Scientist: The binder covers a largely helical surface on a helix-turn-helix domain-containing protein from Gammaproteobacteria.

The target is: MKHINSLSTTVSHLPGPQRLIRICEMLDLLNCSRTTLYRWVISGEFPAPKKRAGRTMGWTVTQYQQWLDNCC

The starting antibody Fv is: VH: EVQLVQSGAEVKKPGESLKISCKGSGYNFTNSYIAWVRQMPGKGLEWMGMIAPRSSIIRYSPSFQGQVTISADKSITTAYLQWSSLKASDTAMYYCARLDADDDDYFIYWGQGTLVTVSS VL: DIVMTQTPLSSPVTLGQPASISCRSSQSLSNEWVKNDLSWLQQRPGQPPRLLIYKGSNRASGVPDRFSGSGAGTDFTLKISRVEAEDVGVYYCMQLLSLPATFGGGTKVEIK

Co-folded model of the target and the binder:
């Protein structure tokens, strides 16, 4: 039973279906190092992640999909 | 072996245009960033900007934005630095440098330099 | 822009003796992504720069082990344990954590 903690924690911070892809998950999806992904973000080759209070929260699935559609 | 070979020295007059080149070999050109670095006579190093050849995205230093044009041609693995109208203050050594986009080891390889002299 | 300040400006040294070069950045060269994104470059007279140290302390391939880097955050040091004649030149610190990339002003190492 996982739904209680997820709903109470995420309702105020996440859009409904657009959960955030965190850095670790994105590294796995892209099969790249943390430094490589950072370089892509600062160069503008990969979208900047969403932030809250200066901390990186992650990317929406929409951000990732749009990036895939443009590079592929 | 990774190599960056730059075009030869240039002697120019103020107001003339110039395009210098940096040809890469021995690596995947599209998996890198190519930066341009100026070194004025007797001075330190200044980062001018860089290009990602795979995406053609360019980032300029604010000091050089609008002063030069950076470009690349993937088909001949070459990056370029270009002035539309040279000034005497553009007299300097210009280096290209390659940063591997995907390498955790963060290797930076340098060209031999191109001396540009602009004088009346 | 991240300002990089090197000291000393000139380091005359006796052959075989150590040299130490300091680099201080105006803000941390670590963030939640990367740690100690500081490089050291060597420029021998009449030559292009050459990478010596990356990420604060990692020696680049082919660099002798008499070169070592240390430090974290905003304070970094390059040490040459025993200076040789071929070590004459200007040494620069460099960061690419944030664009634009920036360099220290350089430290000239000379044999006295």
């Amino acid at each position: 039973m996982k739904h209680i903690n997820s709903l109470s924690t995420t309702v105020s911070h996440l859009p409904g279906p657009q959960r955030l892809i965190r850095i670790c998950e994105m590294l796995d999806l892209l099969n790249c190092s943390r430094t490589t992904l950072y370089r892509w973000v600062i160069s503008g080759e990969f979208p900047a992640p969403k932030k809250r209070a200066g901390r990186t929260m992650g990317w929406t699935v929409t951000q990732y999909q749009q990036w895939l559609d443009n590079c592929c | 072996e990774v190599q960056l070979v730059q075009s030869g020295a240039e002697v120019k007059k103020p107001g003339e245009s110039l395009k210098i080149s940096c040809k890469g070999s021995g690596y995947n050109f599209t998996n890198s960033y190519i930066a341009w670095v100026r070194q004025m006579p007797g001075k330190g190093l200044e980062w001018m900007g860089m290009i990602a050849p795979r995406s053609s995205i360019i980032r300029y230093s604010p000091s050089f934005q609008g002063q030069v044009t950076i470009s690349a041609d993937k088909s001949i693995t070459t990056a370029y630095l270009q002035w539309s109208s040279l000034k005497a203050s553009d007299t300097a050594m210009y280096y290209c440098a390659r940063l591997d986009a995907d390498d955790d080891d963060y290797f930076i390889y340098w060209g031999q330099g191109t001396l540009v002299t602009v004088s009346s | 822009d991240i300002v990089m300040t090197q000291t000393p400006l000139s380091s005359p040294v006796t052959l075989g003796q150590p040299a130490s070069i300091s680099c201080r950045s105006s803000q941390s060269l670590s963030n939640e992504w990367v740690k100690n994104d500081l490089s050291w470059l060597q420029q021998r007279p009449g030559q292009p720069p050459r990478l010596l140290i990356y990420k604060g302390s990692n020696r680049a391939s082919g660099v002798p082990d008499r070169f070592s880097g240390s430090g974290a955050g905003t304070d970094f040091t390059l040490k040459i344990s025993r200076v040789e004649a071929e070590d004459v030149g200007v040494y620069y610190c460099m960061q690419l954590l944030s664009l634009p990339a920036t360099f220290g002003g350089g430290t000239k190492v000379e044999i006295k």

How do they meet?

Colleague: The light chain surrounds target Tyr38 and Ile42, while the heavy chain covers target Arg39, Ser43 and Glu45. Numbering is sequential along each chain. All structures and outcomes here are computed, with nothing measured in a lab. Each design is compared with its parent, the best so far.

Scientist: Is binding preserved with heavy M50F, S55N and L99N plus light D37G?

Colleague: No, predicted binding is reduced. In the parent, heavy Met50 rests against target Ser43, and heavy Ser55 hydrogen-bonds to target Glu45. Heavy Leu99 grazes target Arg39, and light Asp37 makes no lasting contact. The variant cannot be placed reliably, so no single swap can be blamed.

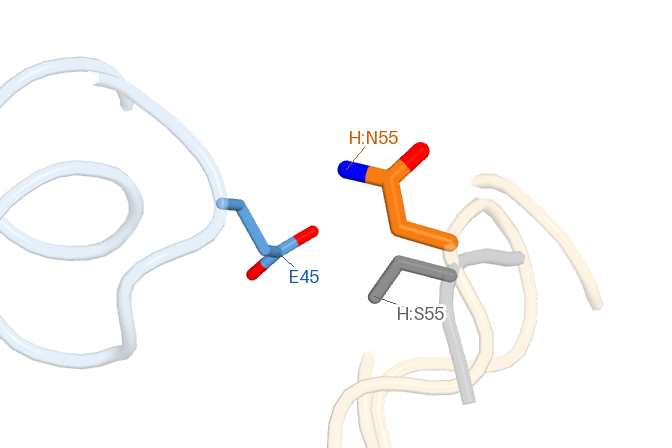
Heavy S55N beside target Glu45, with the old side chain gray, the new one orange and the target blue. Dashes in these pictures mark polar contacts in a single prediction; some don't hold up in repeat predictions, and the text doesn't count them.

Scientist: Should I expect heavy I57G with light E32K to boost binding?

Colleague: No, expect little change. Heavy Gly57 loses the packing against target Glu45. Light Lys32 gives up the hydrogen bonds to target Thr56 but keeps its backbone bond to target Arg34. Other heavy-chain contacts rearrange around target Ser43 and Glu45, which may compensate.

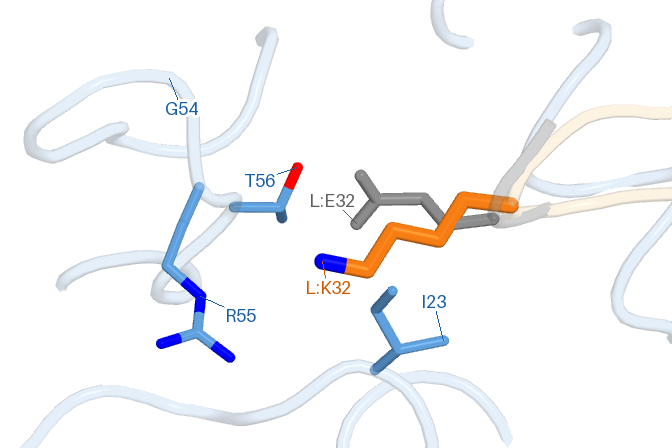
Light E32K with target Ile23, Gly54, Arg55 and Thr56.

Scientist: Is heavy I57F with light N31K an improvement over the parent?

Colleague: No, it's a predicted step backward. Heavy Ile57 lies against target Glu45, and light Asn31 hydrogen-bonds to target Tyr38. Larger side chains may fit poorly at either spot, but without a dependable model of the variant that is only an inference.

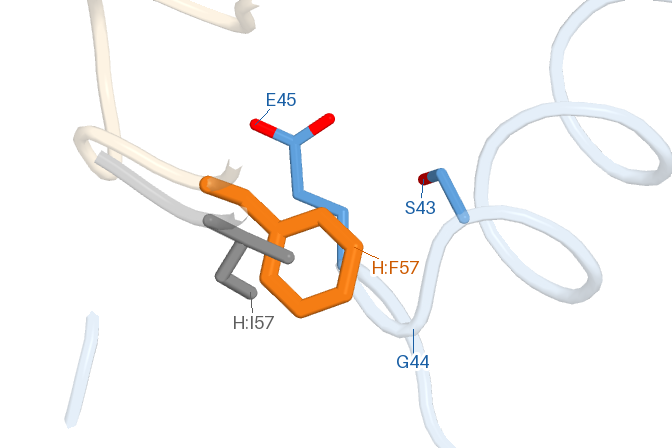
Heavy I57F with target Ser43, Gly44 and Glu45.

Scientist: Predict the effect of light L97Y and L99F on complex formation.

Colleague: It is predicted to be disfavoured. Light Leu97 meets target Tyr38 through packing and a backbone hydrogen bond, while light Leu99 touches target Ile42. Aromatic rings might crowd this patch, though the variant's placement is uncertain.

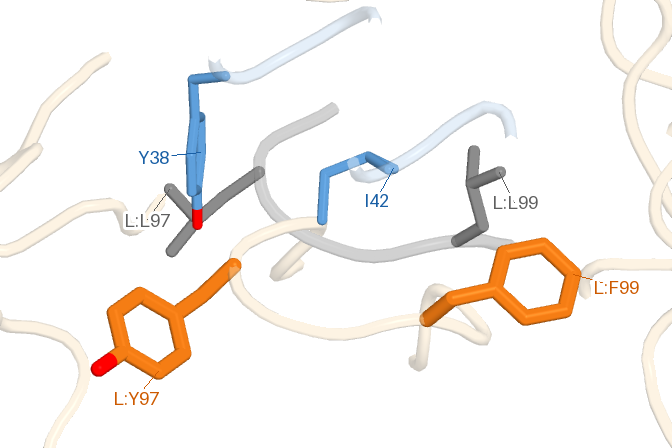
Light L97Y and L99F with target Tyr38 and Ile42.

Scientist: Judge heavy D104L with Y106D: does binding drop?

Colleague: No, it holds steady in the prediction. Heavy Leu104 loses aspartate's hydrogen bond to target Ser33, and heavy Asp106 only brushes target Arg39, where the tyrosine packs. Neither contact seems essential in this parent.

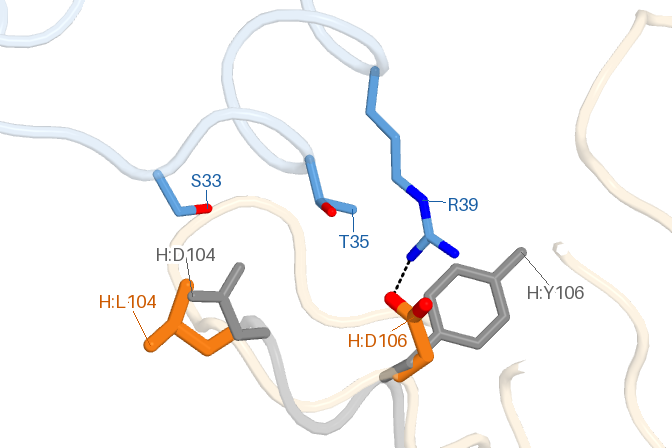
Heavy Y106D and D104L with target Ser33, Thr35 and Arg39.

Scientist: Does heavy Y33W weaken or strengthen the association?

Colleague: Neither, as modelled. Tryptophan still lies against target Arg39 and Ser43 and hydrogen-bonds to Glu45, but loses the bond to the Arg39 backbone and the packing on Glu45. Heavy Ile57 gains contact with target Gly44. Either ring seems to serve, perhaps because both carry a hydrogen-bond donor.

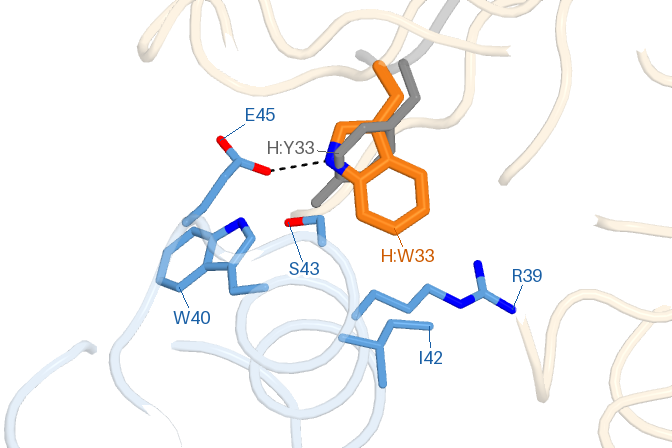
Heavy Y33W with target Arg39, Trp40, Ile42, Ser43 and Glu45.

Scientist: Is binding preserved with light W33Y?

Colleague: Yes, predicted binding is essentially preserved. Tyrosine occupies the same hydrophobic patch of target Ile23, Leu37, Tyr38 and Trp59, and keeps the backbone bond to target Arg34. A single ring apparently suffices. The backbone of heavy Asp105 also gains a bond to target Arg39.

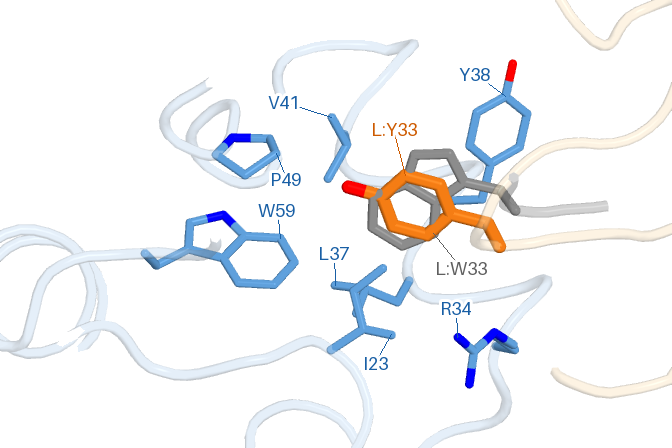
Light W33Y with target Ile23, Leu37, Tyr38 and Trp59.

Scientist: Should I expect a boost from heavy D102S plus light L96G, L97M and L99I?

Colleague: No, expect about the same binding. Heavy Ser102 loses a backbone bond to target Thr36. Light Gly96 skims target Ile42 as leucine does, while light Met97 and Ile99 maintain the contacts with target Tyr38 and Ile42. That patch seems to accept other nonaromatic hydrophobic residues.

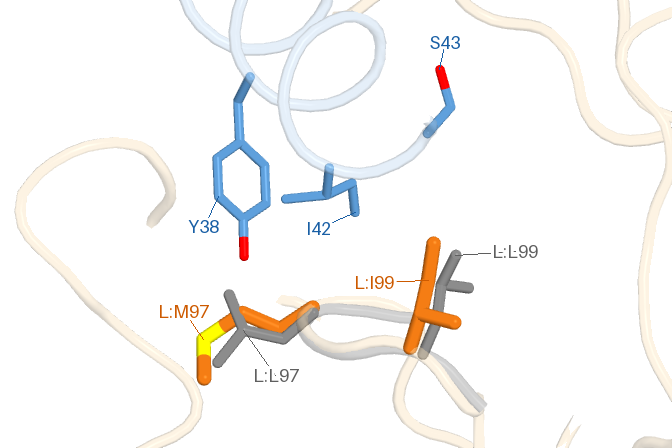
Light L97M and L99I with target Tyr38, Ile42 and Ser43.

Scientist: Is light L97M alone an improvement?

Colleague: No, it's predicted to be on par. Flexible methionine reproduces leucine's packing and backbone bond with target Tyr38. Light Trp33 also reaches target Val41, without evident benefit.

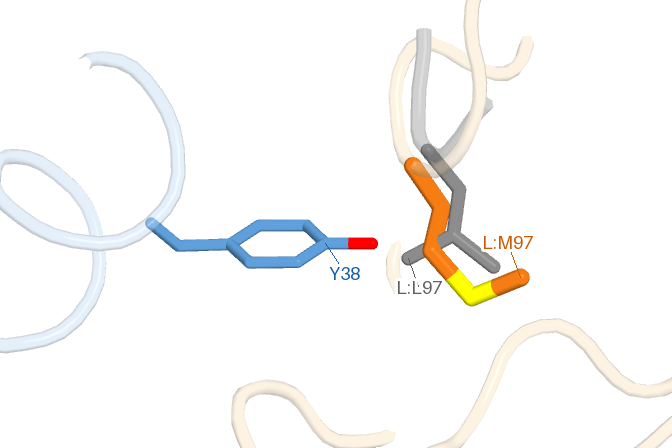
Light L97M with target Tyr38.

Scientist: Predict how heavy M50N with light L96N affects complex formation.

Colleague: It is predicted to be unaffected, so the starting design remains the parent. Heavy Asn50 loses contact with target Ser43, while the backbone of light Asn96 bonds to target Arg39 and heavy Tyr33 reaches target Trp40. The loss and gains may cancel.

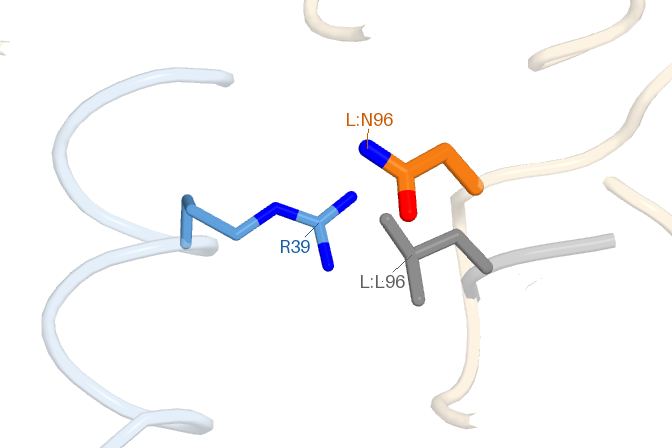
Light L96N with target Arg39.

Scientist: Judge heavy R54K and R59N with light E32S and D37N: does binding drop?

Colleague: No, computed binding holds steady. Heavy Lys54 loses the salt bridge to target Glu45 and the contact with Trp40, while heavy Asn59 adds a bond to the target Ser43 backbone. Light Ser32 lets go of target Thr56, and light Asn37 stays disengaged. Heavy Tyr33 and light Lys55 shed contacts too, so the contacts don't explain the even result.

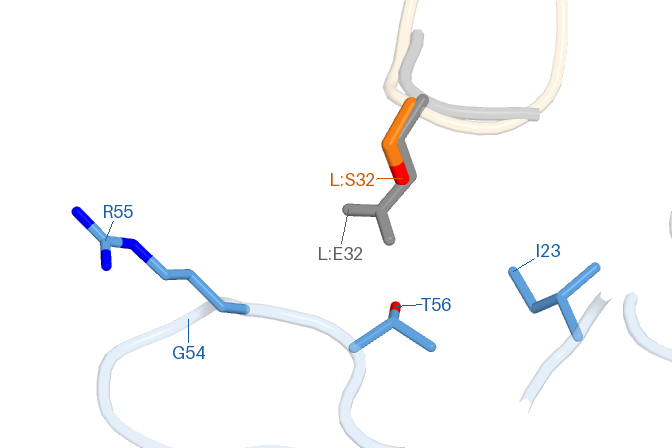
Light E32S with target Ile23, Gly54, Arg55 and Thr56.

Scientist: Does heavy L99F with light W33F weaken or strengthen the association?

Colleague: It is predicted to strengthen it, and this becomes the parent. Light Phe33 keeps tryptophan's contacts and adds target Pro49. Heavy Phe99 has no consistent contact, where leucine grazes target Arg39, and heavy Tyr33 stops packing against target Glu45. A wholly nonpolar ring at light position 33 may suit the hydrophobic patch better than tryptophan or tyrosine, but the two swaps cannot be credited separately.

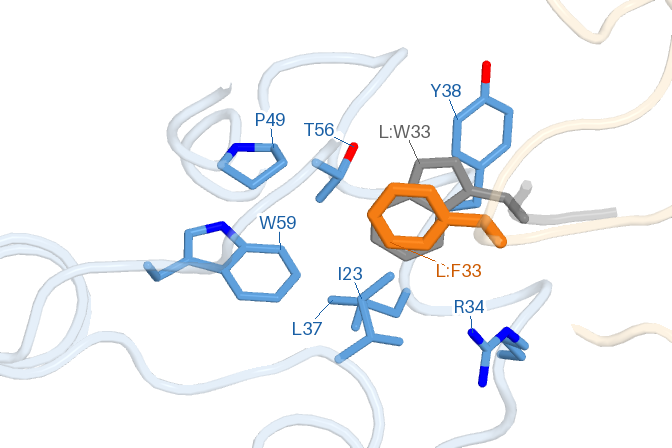
Light W33F with target Ile23, Leu37, Tyr38, Pro49 and Trp59.

Scientist: Is binding preserved with heavy I57P and D103T plus light D37L and L97G?

Colleague: No, it's predicted to fall, and the parent stays. Light Gly97 keeps its backbone bond to target Tyr38 but loses the packing, although light Leu37 now touches that ring. Heavy Pro57 contacts target Gly44 as well as Glu45, heavy Thr103 remains peripheral, and heavy Ser55 loses its bond to target Glu45. Either loss could contribute.

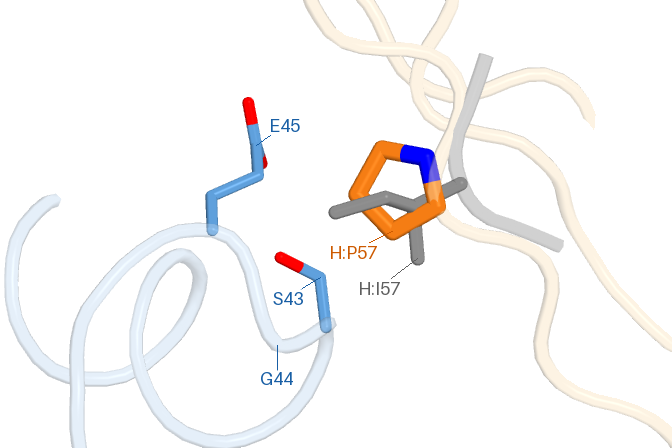
Heavy I57P with target Ser43, Gly44 and Glu45.

Scientist: Should I expect light E32D to boost binding?

Colleague: Yes, a boost is predicted, and the swap carries forward. Aspartate makes the same bonds as glutamate, to target Arg34 and to the side chain and backbone of target Thr56, so the contacts don't explain the gain. Perhaps the shorter acid gives up less freedom in making them.

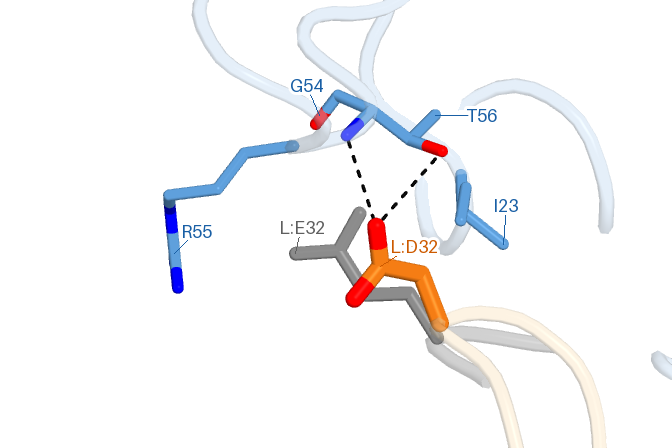
Light E32D with target Ile23, Gly54, Arg55 and Thr56.

Scientist: Is the design with heavy S55T, A101L and D105A plus light A101W an improvement?

Colleague: Yes, a predicted improvement, and all four are kept. Heavy Leu101 trades a backbone bond to target Thr36 for packing against target Arg39, and light Trp101 reaches target Ile42, which alanine does not. Heavy Thr55 retains the bond to target Glu45, and heavy Ala105, like the aspartate, makes no lasting contact. Elsewhere, light Asp37 gains a salt bridge to target Arg39, and light Val34 and Lys55 settle against target Thr35. Greater hydrophobic coverage may help, though no swap is isolated.

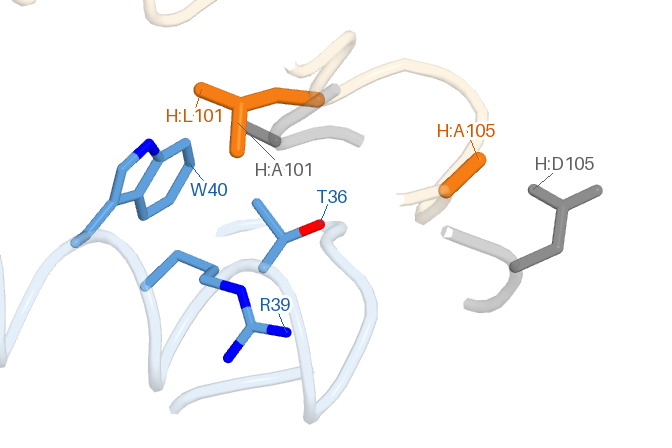
Heavy A101L and D105A with target Thr36, Arg39 and Trp40.

Scientist: Which design is best overall?

Colleague: That one, which is predicted to be far better than the start and has a confidently modelled interface. It carries heavy S55T, L99F, A101L and D105A with light E32D, W33F and A101W.

Its sequence is: VH: EVQLVQSGAEVKKPGESLKISCKGSGYNFTNSYIAWVRQMPGKGLEWMGMIAPRTSIIRYSPSFQGQVTISADKSITTAYLQWSSLKASDTAMYYCARFDLDDDAYFIYWGQGTLVTVSS VL: DIVMTQTPLSSPVTLGQPASISCRSSQSLSNDFVKNDLSWLQQRPGQPPRLLIYKGSNRASGVPDRFSGSGAGTDFTLKISRVEAEDVGVYYCMQLLSLPWTFGGGTKVEIK

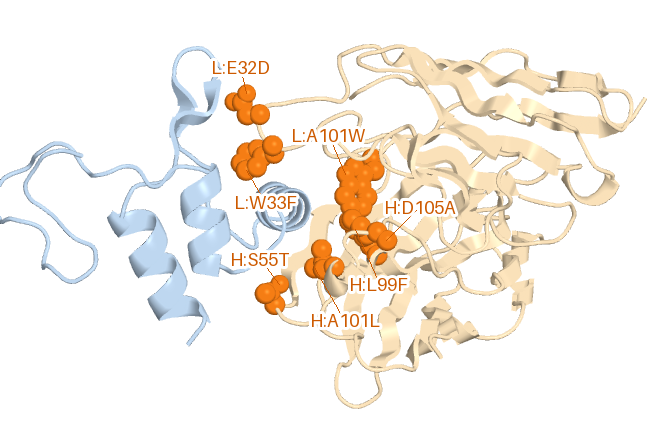
The final complex, with the target pale blue, the binder pale orange and side chains that differ from the start as orange spheres.

Scientist: What does this target want from a binder?

Colleague: On the light chain, the predictions favor an aromatic such as Phe33 in the target's hydrophobic patch, the short acid Asp32 at target Thr56, and leucine-like residues at positions 97 and 99 against target Tyr38 and Ile42. On the heavy chain, they favor a hydrogen-bonding aromatic at 33 and a small hydroxyl residue at 55, facing target Glu45. In the best model, heavy Phe99, Leu101 and Tyr106 surround target Arg39, light Asp37 pairs with its charge, and light Trp101 covers target Ile42.

They disfavor paired aromatics at light 97 and 99. Be wary too of glycine at light 97, lysine at light 31, and disturbing heavy 55's bond to target Glu45, though each warning comes from combined swaps.